# A minibinder for a bacterial GYD domain-containing protein

The target was a GYD domain-containing protein from Bacteria.

Target sequence: MATYVILAKFTDQGIKTVKNTPKRAAQVAEMATGFGCKVTNVYWTLGEYDVVVTLDAPDDQSLCALGMAIGAQGNVHTQTLRAFTKDEIGAIVAKLP

Starting binder: SNLTKEERAELDAKEEVELEAEAKESKKEIVEQIEEMHAEGVSKKTIMQAAAYVIYNAFDKALNKYEDTDAVLELSKELYKDIRAEIEGLN

Computed backbone of the complex, before any changes:
């Protein structure tokens, strides 16, 4: 399992039905289990992004497919980040001379 | 709204019937797709991903269509559970 962050902005469609956003997030978390992914946190944020999701995924393909499934309904535009934990970043930087 | 209490109650009852019927039809269509994909040799993992996507789309549309969004979410959870069990039972 690897850590990912999804950054989401509401589309016009998504903001028109924004009252549904907590339940929509619950459905996304449920859908994620079908992709072998686990949503760990969901935050509604001020600033450029509207929603920030942290999750674990078994591989890039599963995460990419989930991201496409989320975006295909037209409620959000998403950008996905591969994230590294403290231990992971520690191992990566240990490779530097 | 401009509806009387009696008119509202009749609309809520009709909506509940429509939602339950739509959920049953969705389940039937998804099970048929699962059986077709399985017969074509598609893996359980891929079938589960496809089913999860279809269920999400159906219930996101239902969230925009029905006022009783708690009922929509409850039916979504039931459908996910039923479909997962169906896929796990494939041989």
């Amino acid at each position: 399992m690897a850590t990912y962050v999804i950054l989401a902005k509401f589309t016009d469609q998504g903001i028109k039905t924004v009252k549904n956003t907590p339940k929509r997030a619950a459905q996304v978390a449920e859908m994620a289990t079908g992709f072998g992914c686990k949503v760990t946190n969901v935050y509604w944020t001020l600033g450029e992004y509207d929603v920030v999701v942290t999750l674990d995924a078994p591989d890039d393909q599963s995460l990419c497919a989930l991201g496409m499934a989320i975006g295909a309904q037209g409620n959000v535009h998403t950008q996905t980040l591969r994230a590294f934990t403290k231990d992971e970043i520690g191992a990566i930087v240990a490779k530097l001379p | 709204s401009n509806l009387t209490k009696e008119e509202r109650a009749e609309l809520d009852a009709k909506e509940e019937v429509e939602l339950e019927a739509e959920a049953k039809e969705s389940k039937k269509e998804i099970v048929e797709q699962i059986e077709e994909m399985h017969a074509e040799g598609v893996s359980k993992k891929t079938i589960m991903q496809a089913a999860a996507y279809v269920i999400y789309n159906a219930f996101d549309k239902a969230l925009n269509k029905y006022e009783d969004t708690d009922a929509v979410l409850e039916l979504s959870k039931e459908l996910y559970k039923d479909i997962r069990a169906e896929i796990e039972g494939l041989n």

All structures and changes in binding described here were predicted by computation, not observed in experiments.

## The middle of the interface

The first variant, L73→T in binder helix 3, ranked lower than the starting design, which was the incumbent (the best so far). The leucine had only grazed target K23 and Q27, and with threonine the complex could not be modelled reliably. Such light contacts did not explain the loss.

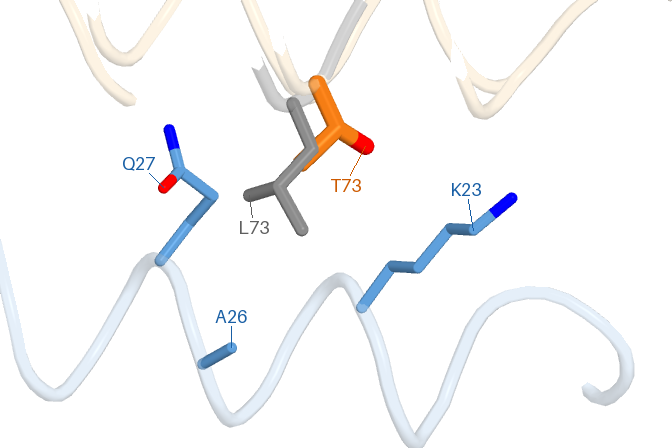
L73→T beside target K23, A26 and Q27, with the old side chain gray, the new one orange and target residues blue. Each close-up shows one of several predicted models, with close polar atoms joined by dashes; the discussion ignores those that don't recur across predictions.

A52→K, in helix 2, reduced predicted binding. The alanine had rested against target M31, whereas lysine left the binding mode uncertain. A long, charged side chain probably fitted poorly against this nonpolar surface.

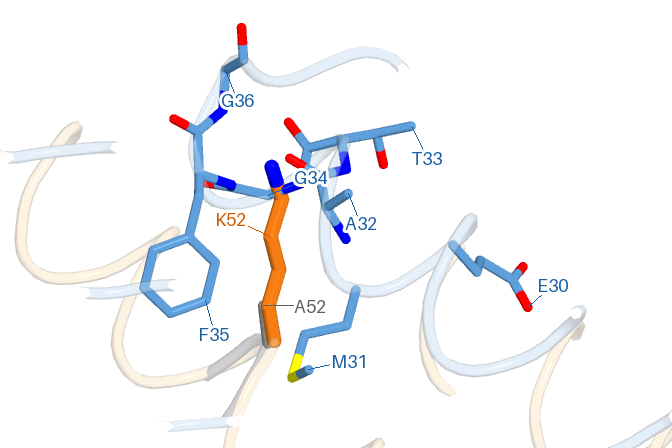
A52→K, superimposed on the earlier pose, near target M31, G34 and F35.

Next door, Y53→W was computed to be unfavorable. The tyrosine had covered target A69 and A72, and the variant found no dependable placement. The larger indole may have overfilled the space above these alanines.

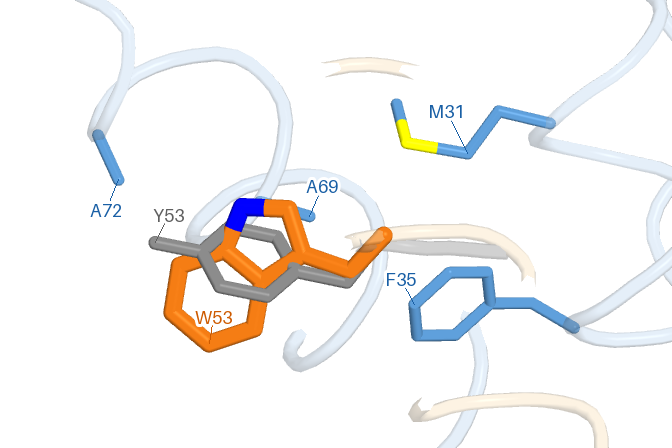
Y53→W among target M31, F35, A69 and A72.

## The flanks

Y80→I, in helix 3, ranked lower. The tyrosine had lain against target E30, and with isoleucine the docking became doubtful. A branched hydrocarbon may have been a poorer neighbor for glutamate than a flat ring with a polar group.

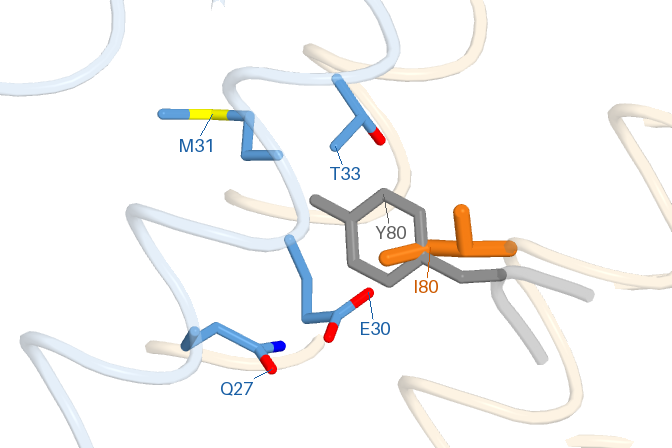
Y80→I near target Q27, E30, M31 and T33.

With T69→W, also in helix 3, the binder was less likely to bind, by the model. Threonine had touched and hydrogen-bonded to target K23. Tryptophan gave no trustworthy complex, perhaps because it replaced a small hydrogen-bond acceptor with bulk.

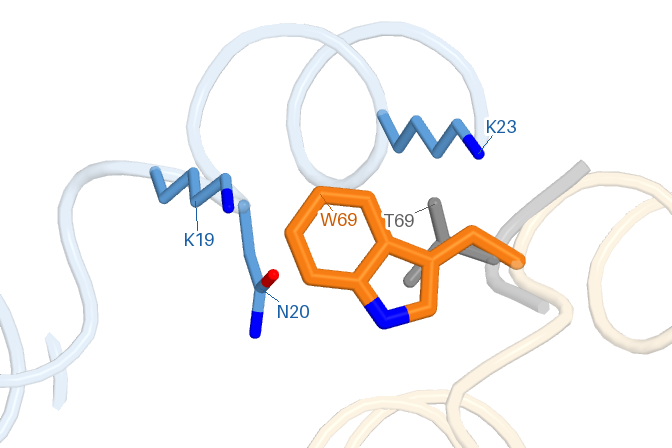
T69→W beside target K19, N20 and K23.

The helix 2 pair M48→F/K61→R lowered predicted binding. M48 had leaned on target G34, while K61 had just brushed target Q73. The variant's placement was uncertain, and neither substitution could be blamed individually.

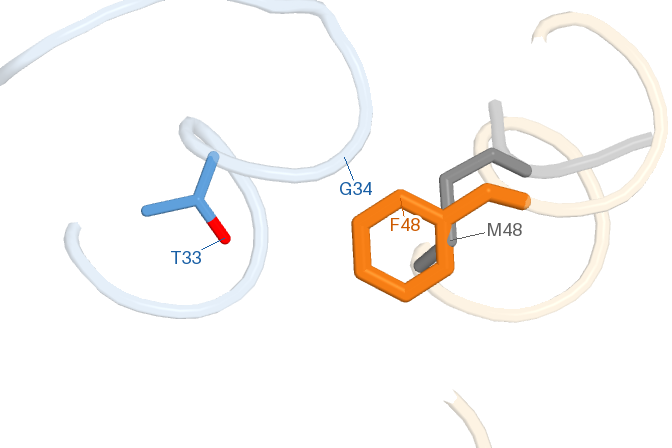
M48→F beside target T33 and G34.

## Around target R24 and Q27

D60→V, in helix 2, was unfavorable in the calculation. The aspartate had formed a salt bridge with target R24, hydrogen-bonded to target N75 and touched target Q73. Valine can supply neither charge nor side-chain hydrogen bonds, which plausibly explained why no reliable complex emerged.

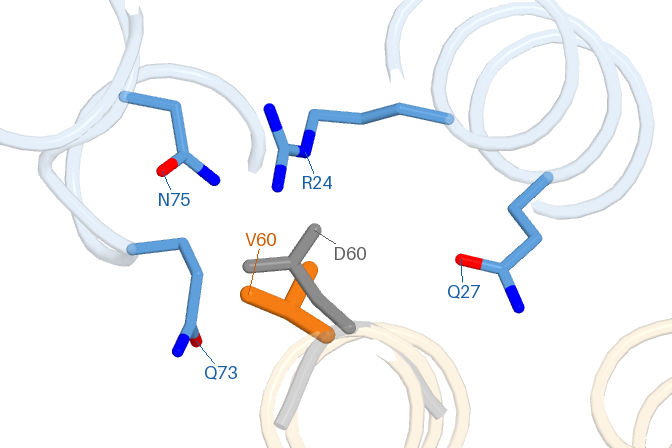
D60→V, superimposed on the earlier pose, with target R24, Q27, Q73 and N75.

Y56→L/F59→Y ranked below the incumbent. In helix 2, Y56 had nestled among target Q27, V28, M31 and Q73, and F59 had met target Q27. The variant lacked a well-defined binding mode. Shrinking the widely engaged Y56 was a likely cause, although the hydroxyl added at 59 could not be excluded.

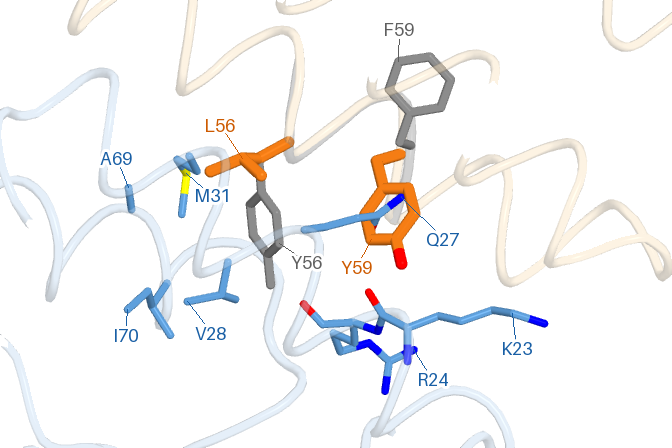
Y56→L/F59→Y, superimposed on the earlier pose, near target R24, Q27, V28 and M31.

Predicted binding also fell with Q49→R/D60→E, both in helix 2. Q49 had contacted target F35, and D60 had linked target R24 and N75; the variant could not be positioned with assurance. Either a new charge beside F35 or a longer acid at 60 might have been responsible.

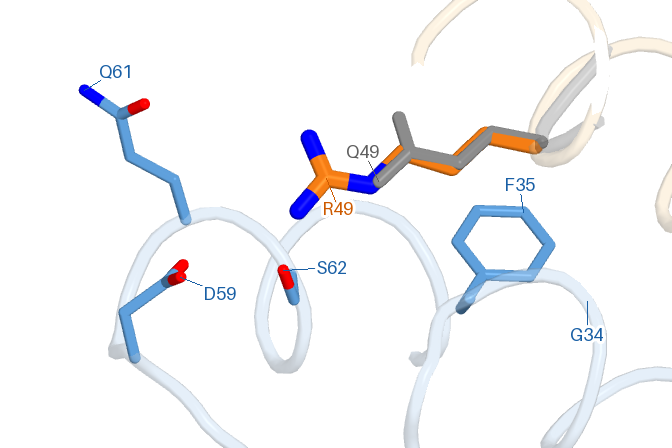
Q49→R, superimposed on the earlier pose, near target G34, F35 and D59.

S76→Y, in helix 3, made binding less likely, by the model. The serine had only skimmed target Q27 and E30, and tyrosine left the docking unresolved, possibly for lack of room.

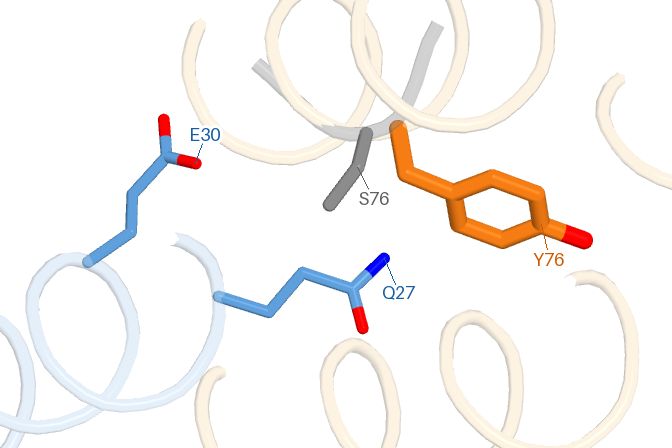
S76→Y, superimposed on the earlier pose, with target Q27 and E30.

L63→Y, in helix 2, ranked lower. The leucine had sat against target N20 and K23, with a backbone hydrogen bond to N20. No dependable arrangement was found with tyrosine, whose longer, rigid side chain may have suited this site less well.

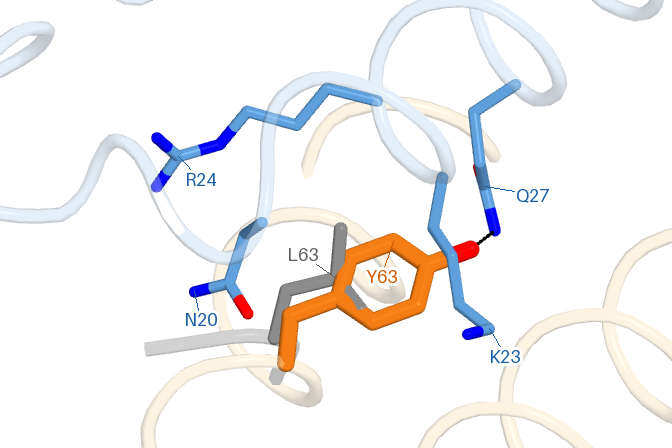
L63→Y among target N20, K23, R24 and Q27.

## Beside target E30 and M31

Y80→H improved predicted binding, and this variant became the incumbent. Histidine kept the contact with target E30. Elsewhere, binder N57 met target Q73, and binder R84 exchanged its hydrogen bond to target T33 for a salt bridge with E30. Taken with the isoleucine result, this suggested that a compact, polar ring suited the position.

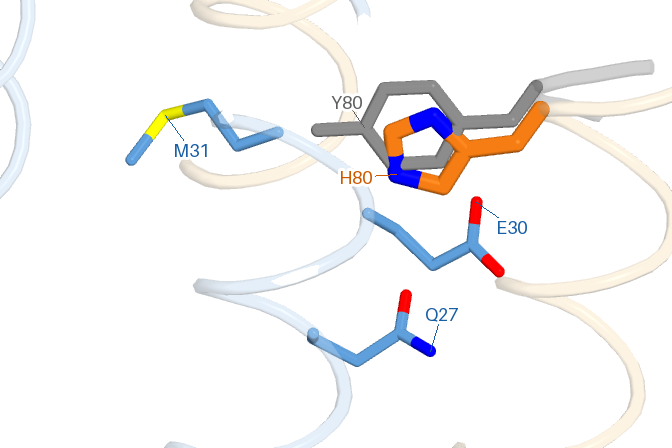
Y80→H near target Q27, E30 and M31.

K77→M, in helix 3, sharply reduced predicted binding and left the complex poorly defined. In the incumbent, the lysine only grazed target Q27, too little to explain the drop. Its charge may have mattered near target E30, which it had touched in the starting design.

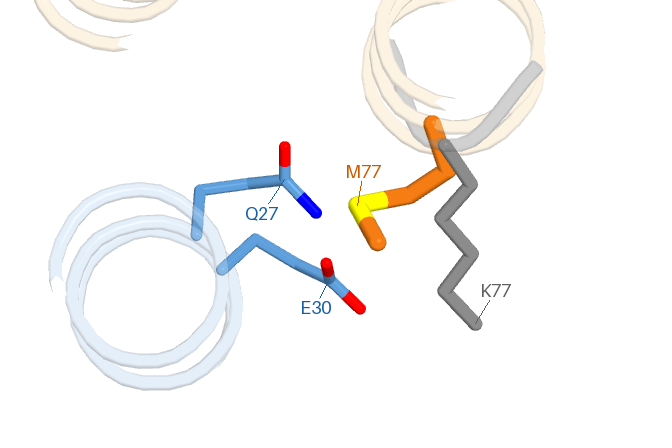
K77→M, superimposed on the earlier pose, with target Q27 and E30.

A52→I ranked far lower. The alanine now fitted against both target M31 and F35, but isoleucine yielded no credible placement. Since lysine had also ranked lower here, the constraint appeared to be size, even for a hydrophobic residue.

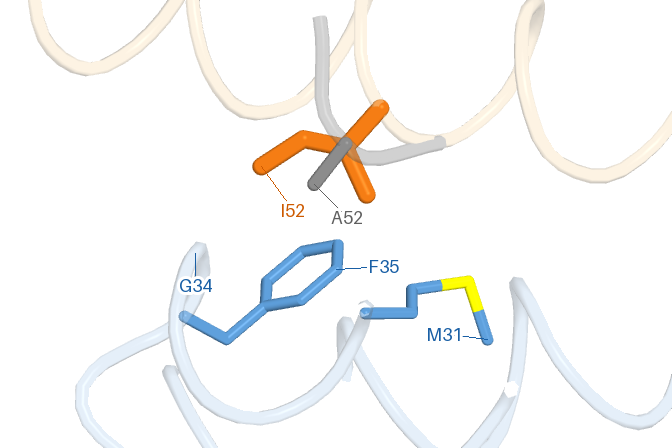
A52→I against target M31, G34 and F35.

## Along binder helix 2

N64→D was computed to be favorable and was carried forward. In the incumbent, the asparagine had made only glancing contact with target T17 and R24. Aspartate touched T17, hydrogen-bonded to target N20 and formed a salt bridge with R24, so charge complementarity probably drove the gain. Binder D60 also settled against R24 and gained a backbone hydrogen bond to target Q27, and L63 regained its own to N20. Meanwhile, binder F59 lost contact with target K23 and Q27, and S76 lost a hydrogen bond to Q27.

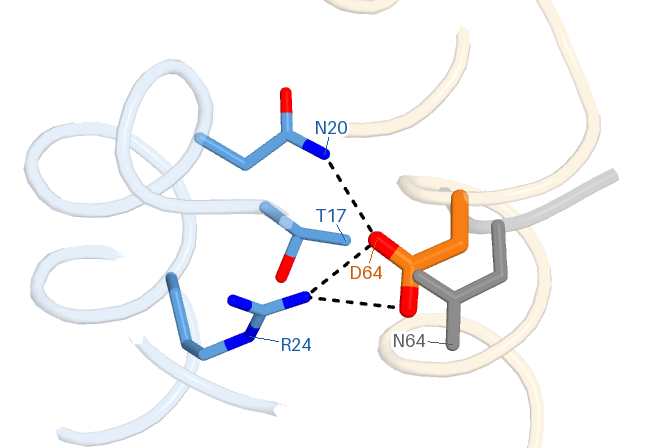
N64→D with target T17, N20 and R24.

Q49→M ranked higher and joined the incumbent. Like glutamine, methionine lay against target F35, but its nonpolar thioether was presumably a better match for the aromatic ring. Binder R84 came into contact with target T33, while binder D64 parted from target T17.

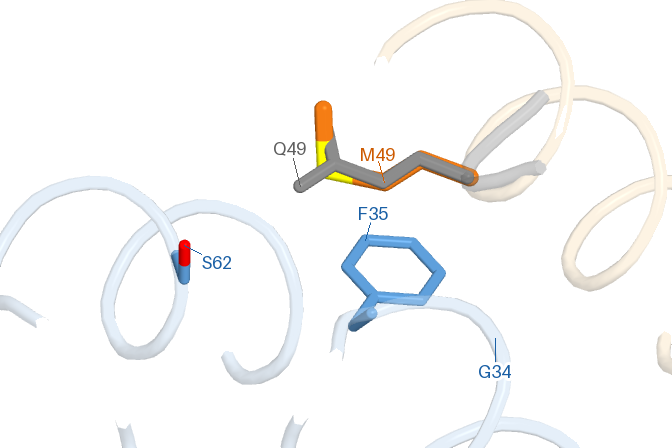
Q49→M near target G34, F35 and S62.

The T46→E/N57→V variant was more likely to bind, by the model, and both substitutions were kept. Position 46 had no persistent target contact before or after. V57 still touched target Q73 but gave up the asparagine's hydrogen bond, while binder D60 switched from simple contact with Q73 to hydrogen bonding. A salt bridge from binder K45 to target D59 disappeared. These exchanges did not clearly explain the gain, and neither substitution was tested alone.

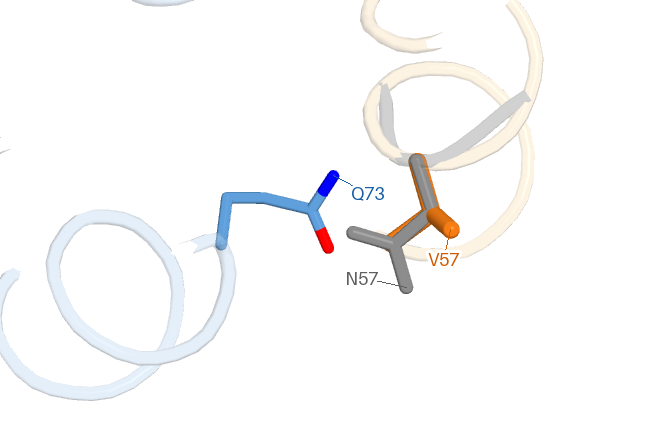
N57→V beside target Q73.

M48→Y/L63→Y was computed to be strongly unfavorable. Y48 reached target T33 as well as G34. Y63 kept the leucine's contacts with target N20, K23, R24 and Q27, but hydrogen-bonded to Q27 in place of the backbone bond to N20. Binder S76 also bonded to Q27. However, binder A52 lost target G34 and F35, and binder D60 no longer rested against R24, suggesting that the added bulk unseated the helix. L63→Y had already ranked lower alone; the share due to M48→Y remained unknown.

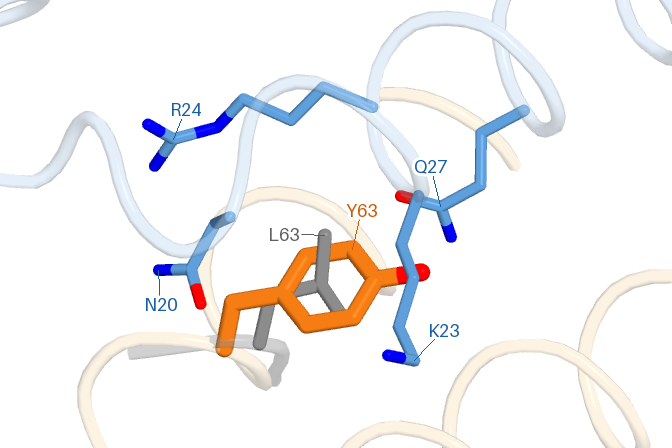
L63→Y with target N20, K23, R24 and Q27.

## Binder helix 1

E10→K left predicted binding essentially unchanged and was not retained. Neither residue made lasting contact with the target, which probably explained why reversing the charge mattered so little.

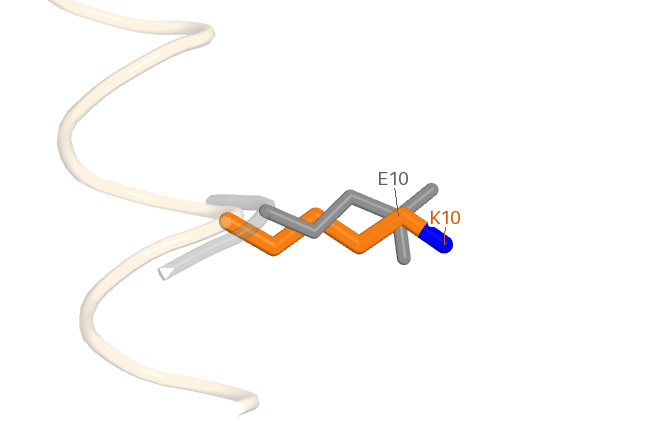
E10→K, with no target residue close enough to be drawn.

## The interface as a whole

The best design carried T46→E/Q49→M/N57→V/N64→D/Y80→H. It ranked far higher than the starting binder, and its interface was predicted with confidence.

Final binder: SNLTKEERAELDAKEEVELEAEAKESKKEIVEQIEEMHAEGVSKKEIMMAAAYVIYVAFDKALDKYEDTDAVLELSKELHKDIRAEIEGLN

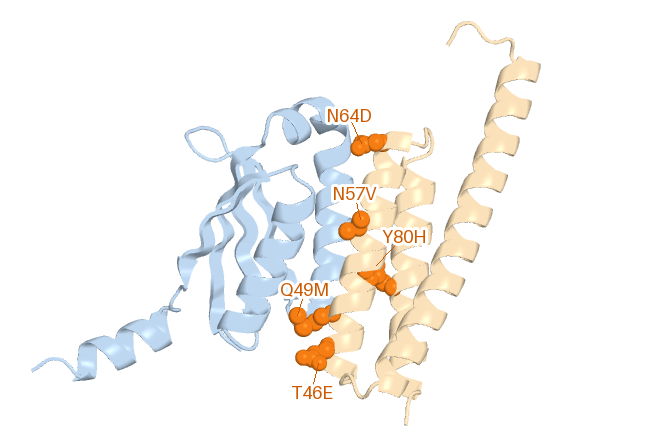
The final complex, with the target pale blue, the binder pale orange and side chains that differ from the start as orange spheres.

The predictions favored a binder whose helix 2 matched a nonpolar patch at one end and a basic, polar patch at the other. At the first, M49 met target F35, a small A52 fitted against target M31, G34 and F35, and Y53 and Y56 spread over target V28, M31 and A69. At the second, aspartates at 60 and 64 paired with target R24 and hydrogen-bonded to target N20, Q73 and N75, with L63 alongside. In helix 3, T69 and D70 engaged target K23, L73 rested on target A26, and K77 and a compact, polar H80 faced target E30.

The predictions disfavored extra bulk at binder positions 52, 53, 63, 69 and 76, removal of the charge at 60 or 77, threonine at 73 and isoleucine at 80. Larger residues that added local contacts could cost others, whereas modest changes in charge and polarity, matched to the opposing surface, were computed to serve this target better.